Scientist: The surface this minibinder covers on peptidyl-tRNA hydrolase from Batrachochytrium dendrobatidis is largely helical, with nonpolar side chains bordered by charged ones.

The target is MSATLDCALDSNLASRIQSNPADDPLVMYIVLRKDLAKTWPSGSMVTQACHAVTKVLAKHPTDSRVVEYLDKLETMHKVVLGIKNLGQLRKLQELMCEAAMDHEEWVELPEDTVTAIATLPYRRSVALPFFKTTRCELYKN

The starting binder is MSEEEKFLEALEELFSESGVFISEVPKQIERFEKGELSEEEKAQLLHSLEVIRAWGVVGRYMTESGEKFDADFLRDMLEEHRRANREGTL

Computed backbone of the complex, before any changes:
């Protein structure tokens, strides 16, 4: 990959998100483990999503994606997805890391396991490829 | 149509639906190198490159895993993209 292409993909080019079209909005994606949902109360699963989202916002407060996302509070988009188990979640994270798709993971104690991930805000068109190939589905009750 | 032609047609349509016009990307890279892009044009180029990178990573993964990265898969993804745009659900 040329040095010019790498430079163009620099994550600190804040203007890359400023013109988010209405039919390709900024979305935060949360991925929860469906295997945990079999035994954990639904309130506990919701809390894991909240932890992951809070971690993204707390660790990246000046990231232009986060700033733009939060500037439009009345139209925030979040999508909660389910994934089969930890192994599949780790595969998704590997693909996202390879593509430099930024996210945070939440490790729940005392279980000491990753329960959820949340992406920084991304346009749907950037994120969609990863979730179909890893068999993520909308999270169901 | 040949399988290759079906693949390229589906790919072009999927990228176009994502706001990415593949034939224009090399020209925009040249303009970027010359300092000729506006801030809006830079944002569009970066978007195009992010979408291309995402599909490249996924395509490589599928190929290495023995899954078919073919025109049928791309058409399924195009329909998912269009459905998400209509419904706001994904």
């Amino acid at each position: 990959m040329s040095a010019t292409l790498d430079c163009a993909l620099d994550s600190n080019l804040a203007s890359r998100i400023q013109s988010n079209p209405a039919d390709d909005p900024l979305v935060m994606y949360i991925v929860l483990r469906k295997d945990l949902a079999k035994t954990w109360p639904s309130g506990s699963m919701v809390t894991q999503a909240c932890h992951a989202v809070t971690k993204v916002l707390a660790k990246h407060p000046t990231d232009s994606r986060v700033v733009e996302y939060l500037d439009k509070l009345e139209t925030m988009h979040k999508v909660v997805l389910g994934i089969k188990n930890l192994g599949q979640l780790r595969k998704l994270q590997e693909l996202m890391c390879e593509a430099a798709m930024d996210h945070e993971e939440w490790v729940e104690l005392p279980e000491d396991t990753v329960t959820a991930i949340a992406t920084l805000p991304y346009r749907r068109s950037v994120a969609l490829p990863f979730f179909k190939t890893t068999r993520c589905e909308l999270y169901k009750n | 149509m040949s399988e290759e032609e079906k693949f390229l047609e589906a790919l072009e349509e999927l990228f176009s639906e994502s706001g990415v016009f593949i034939s224009e990307v090399p020209k925009q890279i040249e303009r970027f190198e010359k300092g000729e892009l506006s801030e809006e044009e830079k944002a569009q180029l970066l978007h195009s490159l992010e979408v291309i990178r995402a599909w490249g990573v996924v395509g490589r993964y599928m190929t290495e895993s023995g899954e078919k990265f073919d025109a049928d898969f791309l058409r399924d993804m195009l329909e998912e993209h269009r459905r998400a745009n209509r419904e706001g659900t994904l």

How do they meet?

Colleague: The binder's third helix lies across target Leu95, Ala99, Pro129 and Phe130, while its fourth helix and tail reach target Arg124 and Leu128. All structures and outcomes here come from computation, not measurement. Each round makes replacements in the parent, the best binder so far.

Scientist: What does E40H+A54Y do?

Colleague: Predicted affinity falls sharply, and the binder cannot be placed reliably. Binder Glu40 has no stable contact, but Ala54 sits against target Phe130, where tyrosine may be too bulky.

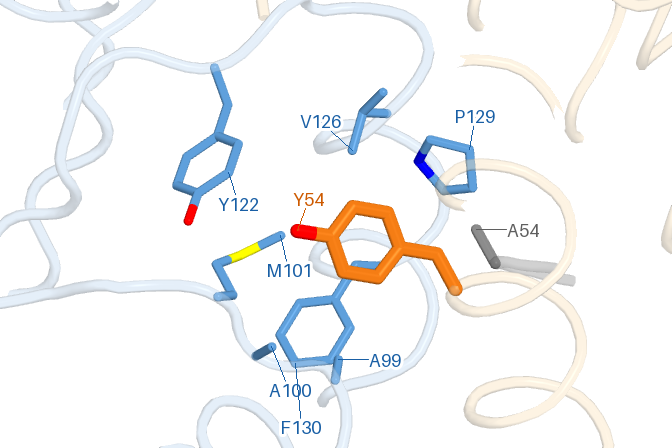
A54Y near target Pro129 and Phe130, with the old side chain gray, the new orange and target residues blue. Here and below, any dashes link polar atoms that lie close in one sampled model; the text follows the consensus of the predictions, so the two can differ.

Scientist: And E50R+W55Y+G56R?

Colleague: The calculation favors it, and it becomes the parent. Binder Arg50 keeps glutamate's contact with target Val126, despite the like charge of target Arg65 nearby. Binder Tyr55 rests on target Pro129, as tryptophan did. Arg56 finds no steady partner, though replacing glycine may stabilize the third helix. No replacement earns individual credit.

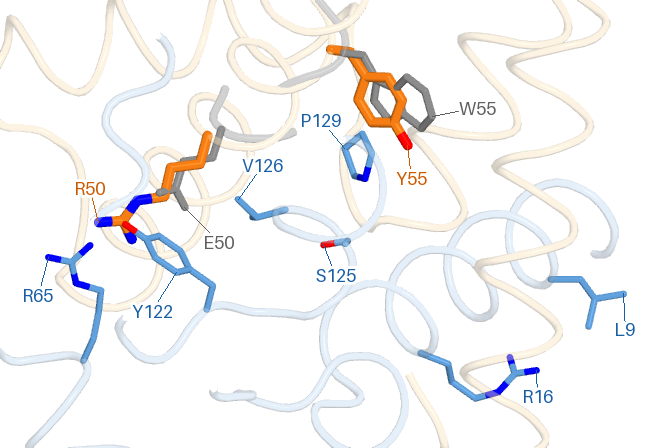
E50R and W55Y with target Arg65, Val126 and Pro129.

Scientist: How does Y55F+T89P+L90F fare?

Colleague: It underperforms badly in silico. Binder Phe55 still meets target Pro129, and Pro89 only grazes the surface, like threonine. Binder Phe90 adds contacts with target Leu81 and Phe131 but loses the backbone hydrogen bond to target Tyr29. Proline might restrict the tail, though the cause is unresolved.

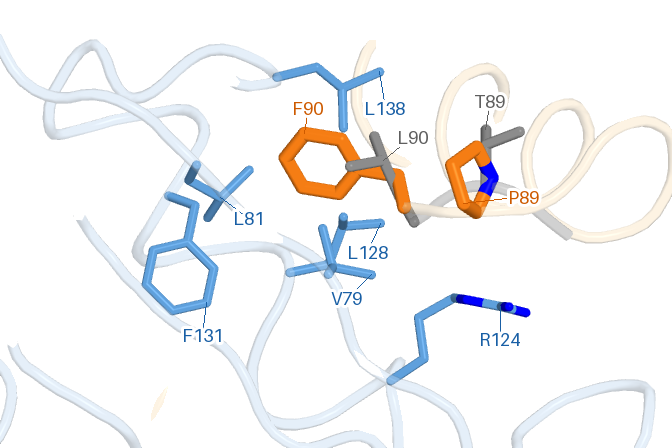
L90F and T89P with target Leu81, Leu128 and Phe131.

Scientist: What about E17L+R50A?

Colleague: It is much less likely to bind, by the model, and has no dependable placement. Glu17, in the binder's first helix, has no steady contact. Alanine at 50 probably cannot cover target Val126 as the longer side chains do.

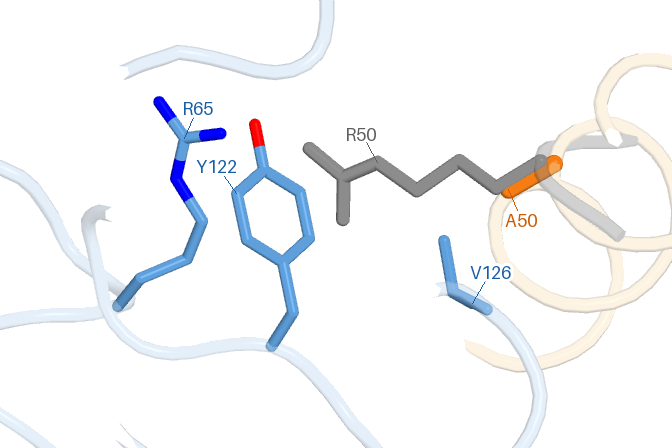
R50A, laid onto the parent's pose, with target Arg65, Tyr122 and Val126.

Scientist: And E80F+L90F?

Colleague: Predicted affinity rises, making this the parent. In the fourth helix, binder Phe80 trades a salt bridge with target Lys132 for packing against that lysine and target Leu128. Binder Phe90 keeps its backbone bond to target Tyr29, loses the one to Arg124, and adds target Leu81 and Glu137 to its contacts. The rings plausibly bury more nonpolar surface, and L90F is evidently not always harmful.

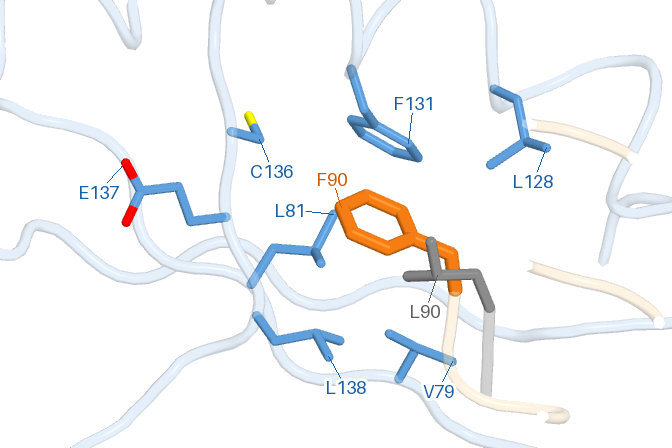
L90F with target Leu81, Leu128, Glu137 and Leu138.

Scientist: What happens with R50E+F80E+F90L?

Colleague: The calculation disfavors it. The pose shifts, and although the salt bridge with target Lys132 and the backbone bond to target Arg124 return, contacts go: binder position 50 loses target Tyr122, position 80 loses Leu128, and position 90 loses Leu81 and Glu137. Packing seems to outweigh the restored polar bonds.

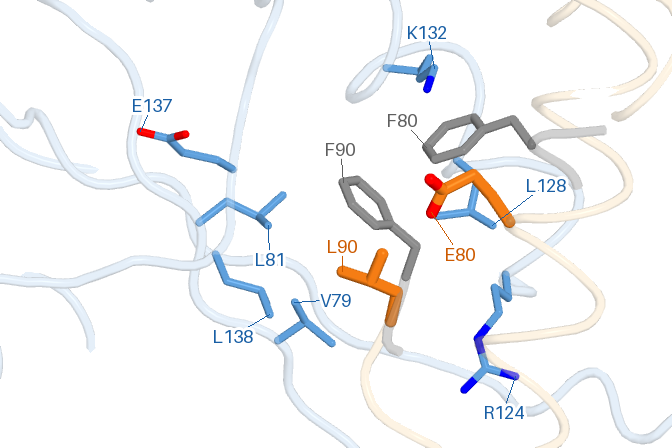
F90L and F80E with target Leu128, Lys132 and Leu138.

Scientist: How about E12L+S23E+T63E?

Colleague: Predicted affinity is about level, so the parent stays. None of these binder positions has a steady contact beforehand. In a shifted pose, Glu23 in the second helix meets target Ala14, to no apparent benefit.

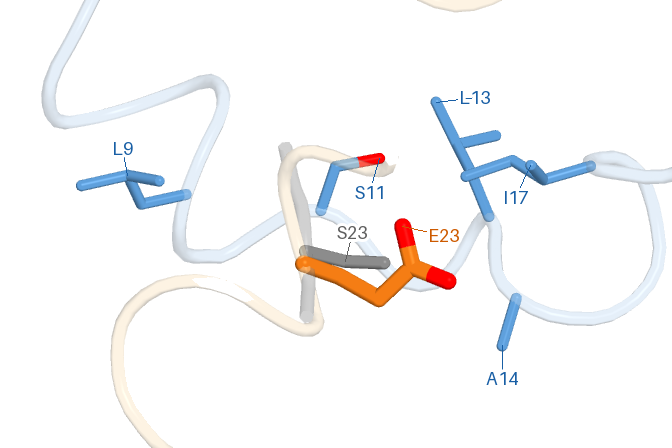
S23E, with the old binder laid onto the new pose, near target Leu13 and Ala14.

Scientist: And E24D+Q44N+F80E?

Colleague: This underperforms in silico. Binder Asp24 keeps glutamate's salt bridge with target Arg16 and adds a backbone bond to target Ala14, while position 44 stays marginal. Binder Glu80 pairs with target Lys132 but leaves Leu128, and as the pose shifts, binder Met62 loses target Thr133. This again suggests that the ring suits position 80, without isolating it.

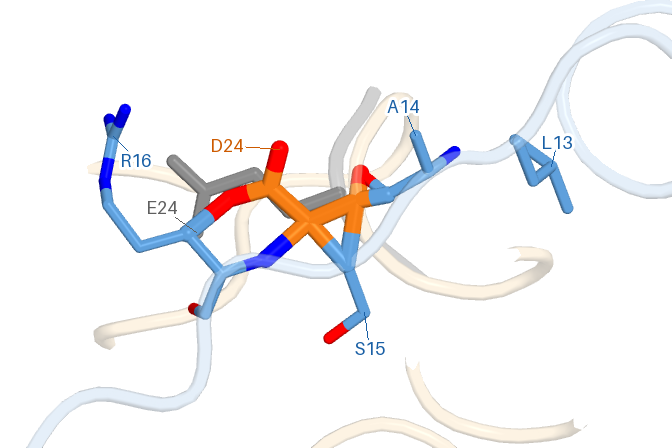
E24D, with the old binder laid onto the new pose, beside target Ala14 and Arg16.

Scientist: What comes of V51T+Y61W+F90E?

Colleague: The model rates it about equal to the parent, which stays. Binder Thr51 gives up valine's contacts with target Ser125 and Val126, and Glu90 disengages. The larger binder Trp61 adds target Glu94 and Glu98 to its contacts with Lys91 and Leu95. That may compensate, but the pose is different, which complicates the comparison.

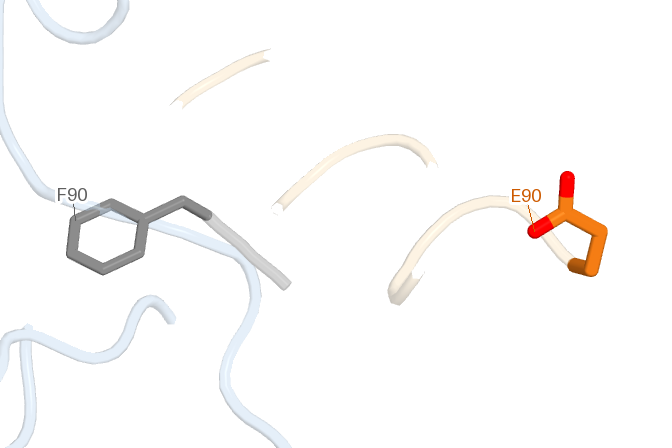
F90E, with the old binder laid onto the new pose and no target residue close enough to draw.

Scientist: And S18Y+R53K+E67R?

Colleague: Predicted affinity is far lower, with no trustworthy pose. In the parent, binder Ser18 and Glu67 only brush the target, whereas Arg53 hydrogen-bonds to the backbone of target Ala99. Lysine may not reproduce that bond, though the bulk at 18 or reversed charge at 67 could also matter.

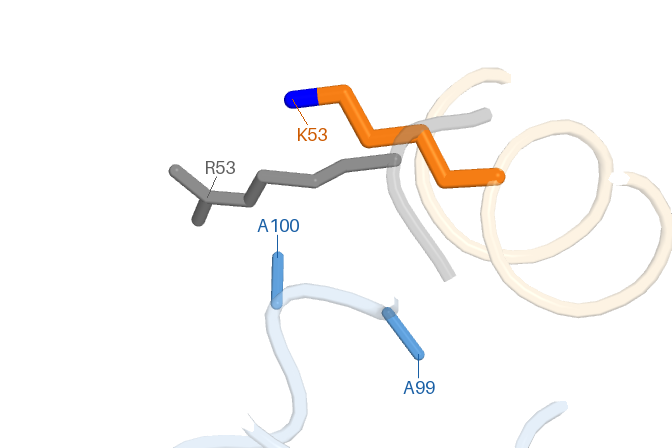
R53K beside target Ala99 and Ala100.

Scientist: What about S23E+T63E?

Colleague: By the model, it is less likely to bind. The pose is different, yet neither binder position has a steady contact before or after, so their contacts offer no explanation.

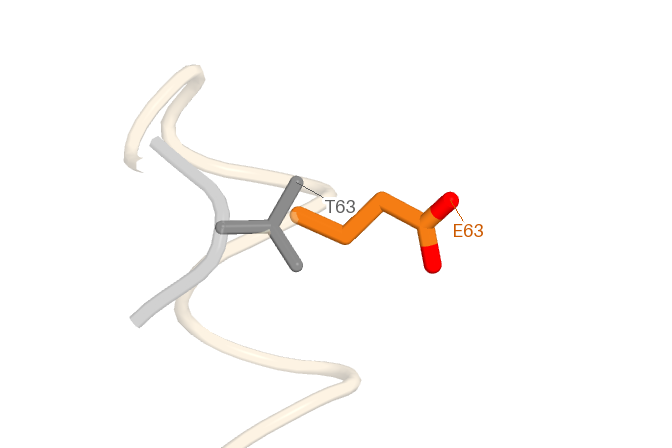
T63E, with no target residue close enough to draw.

Scientist: And E12L+S23E?

Colleague: Predicted affinity falls. Neither position engages the target, old or new. Elsewhere, binder Tyr61 gains target Thr133 and binder Phe90 loses target Glu137. Why this pair and the previous one lose ground while all three replacements together do not is unclear.

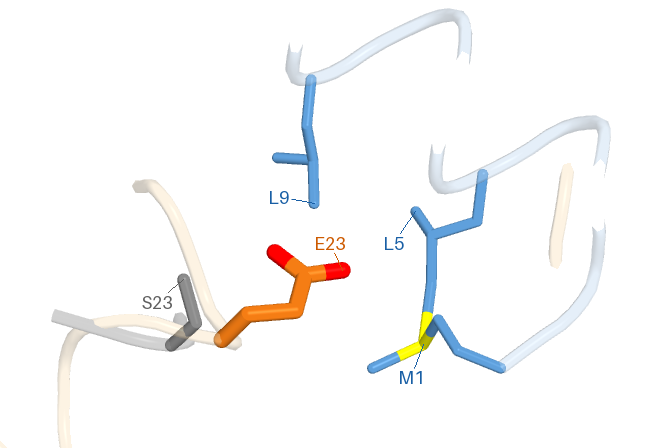
S23E near target Met1, Leu5 and Leu9.

Scientist: How does I22L+S23E do?

Colleague: Predicted affinity hardly moves, and the parent is kept. These previously unengaged binder positions now skim target Leu5 and Ala8, probably too lightly to matter. Target Thr133 exchanges binder Met62 and Phe73 for Tyr61.

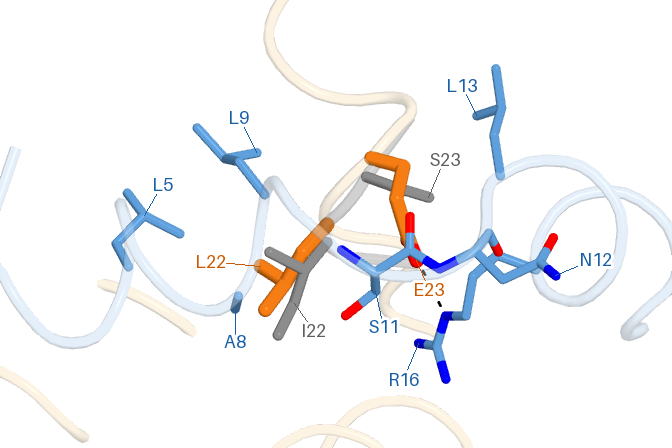
S23E and I22L, with the old binder laid onto the new pose, near target Leu5 and Ala8.

Scientist: And S18Q+Y55I+V58A?

Colleague: The calculation strongly disfavors it and finds no convincing placement. Binder Ser18 is peripheral, but Tyr55 covers target Pro129, and Val58 fits against target Pro129, Phe130 and Thr133. Removing the ring and shrinking the valine probably hollows out the interface's center.

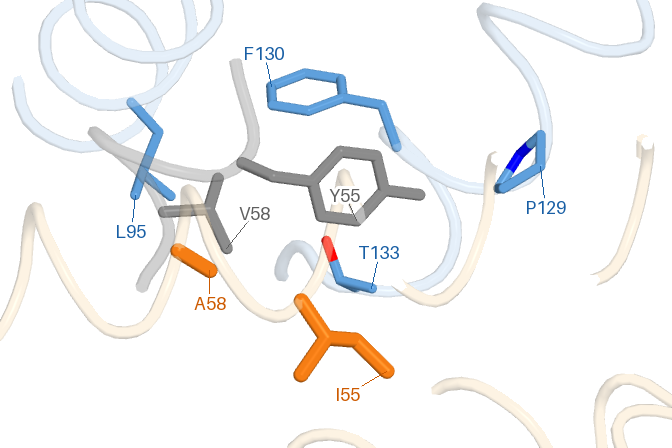
V58A and Y55I with target Pro129, Phe130 and Thr133.

Scientist: What does E12L+M62K give?

Colleague: Predicted affinity drops steeply. Binder Leu12 stays unengaged, and Lys62 loses methionine's contact with target Thr133. The pose shifts, breaking contacts with target Arg16, Tyr122 and Arg123. Since E12L also appears in a neutral round, the charge at 62 is the likelier cause.

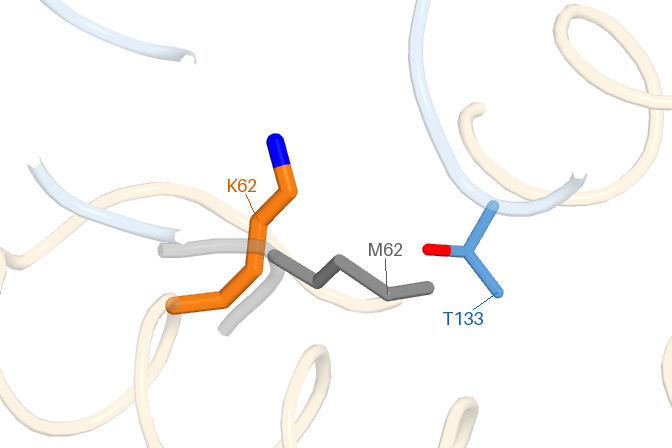
M62K beside target Thr133.

Scientist: And Q44N+N85R?

Colleague: It performs much like the parent in silico and is not kept. Binder position 44 loses a faint touch on target Arg123. Binder Arg85 swaps asparagine's hydrogen bond to target Arg124 for contact with target Asp23, perhaps an even trade.

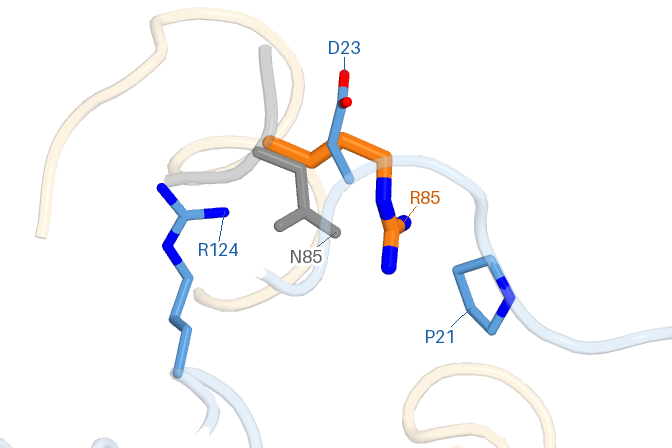
N85R with target Asp23 and Arg124.

Scientist: Which design is best overall?

Colleague: The one carrying E50R+W55Y+G56R+E80F+L90F. Its predicted affinity is far higher than the starting binder's, and its interface is modelled confidently.

Its sequence is MSEEEKFLEALEELFSESGVFISEVPKQIERFEKGELSEEEKAQLLHSLRVIRAYRVVGRYMTESGEKFDADFLRDMLEFHRRANREGTF

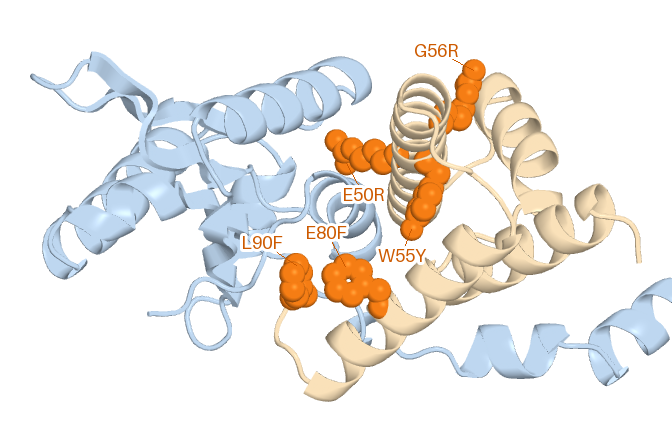
The final complex, target pale blue and binder pale orange, with side chains that differ from the start as orange spheres.

Scientist: So what does this target want?

Colleague: The predictions favor close nonpolar packing around target Leu128, Pro129, Phe130 and Thr133. On the binder, that means a small residue at 54, an aromatic at 55, valine at 58 and methionine at 62. They also favor a long side chain at 50 over target Val126, and phenylalanines at 80 and 90 against target Leu128, although 90 is dispensable in one different pose. At the edges, the best design keeps binder Arg53 bonded to target Ala99, Arg60 paired with target Glu98, and Glu24 with target Arg16.

Because replacements come in groups, these preferences are inferences. The predictions argue against crowding 54, trimming 50 or 58, charging 62 or restoring glutamate at 80, and they show no gain from changing the outlying positions 12, 22, 23 and 63.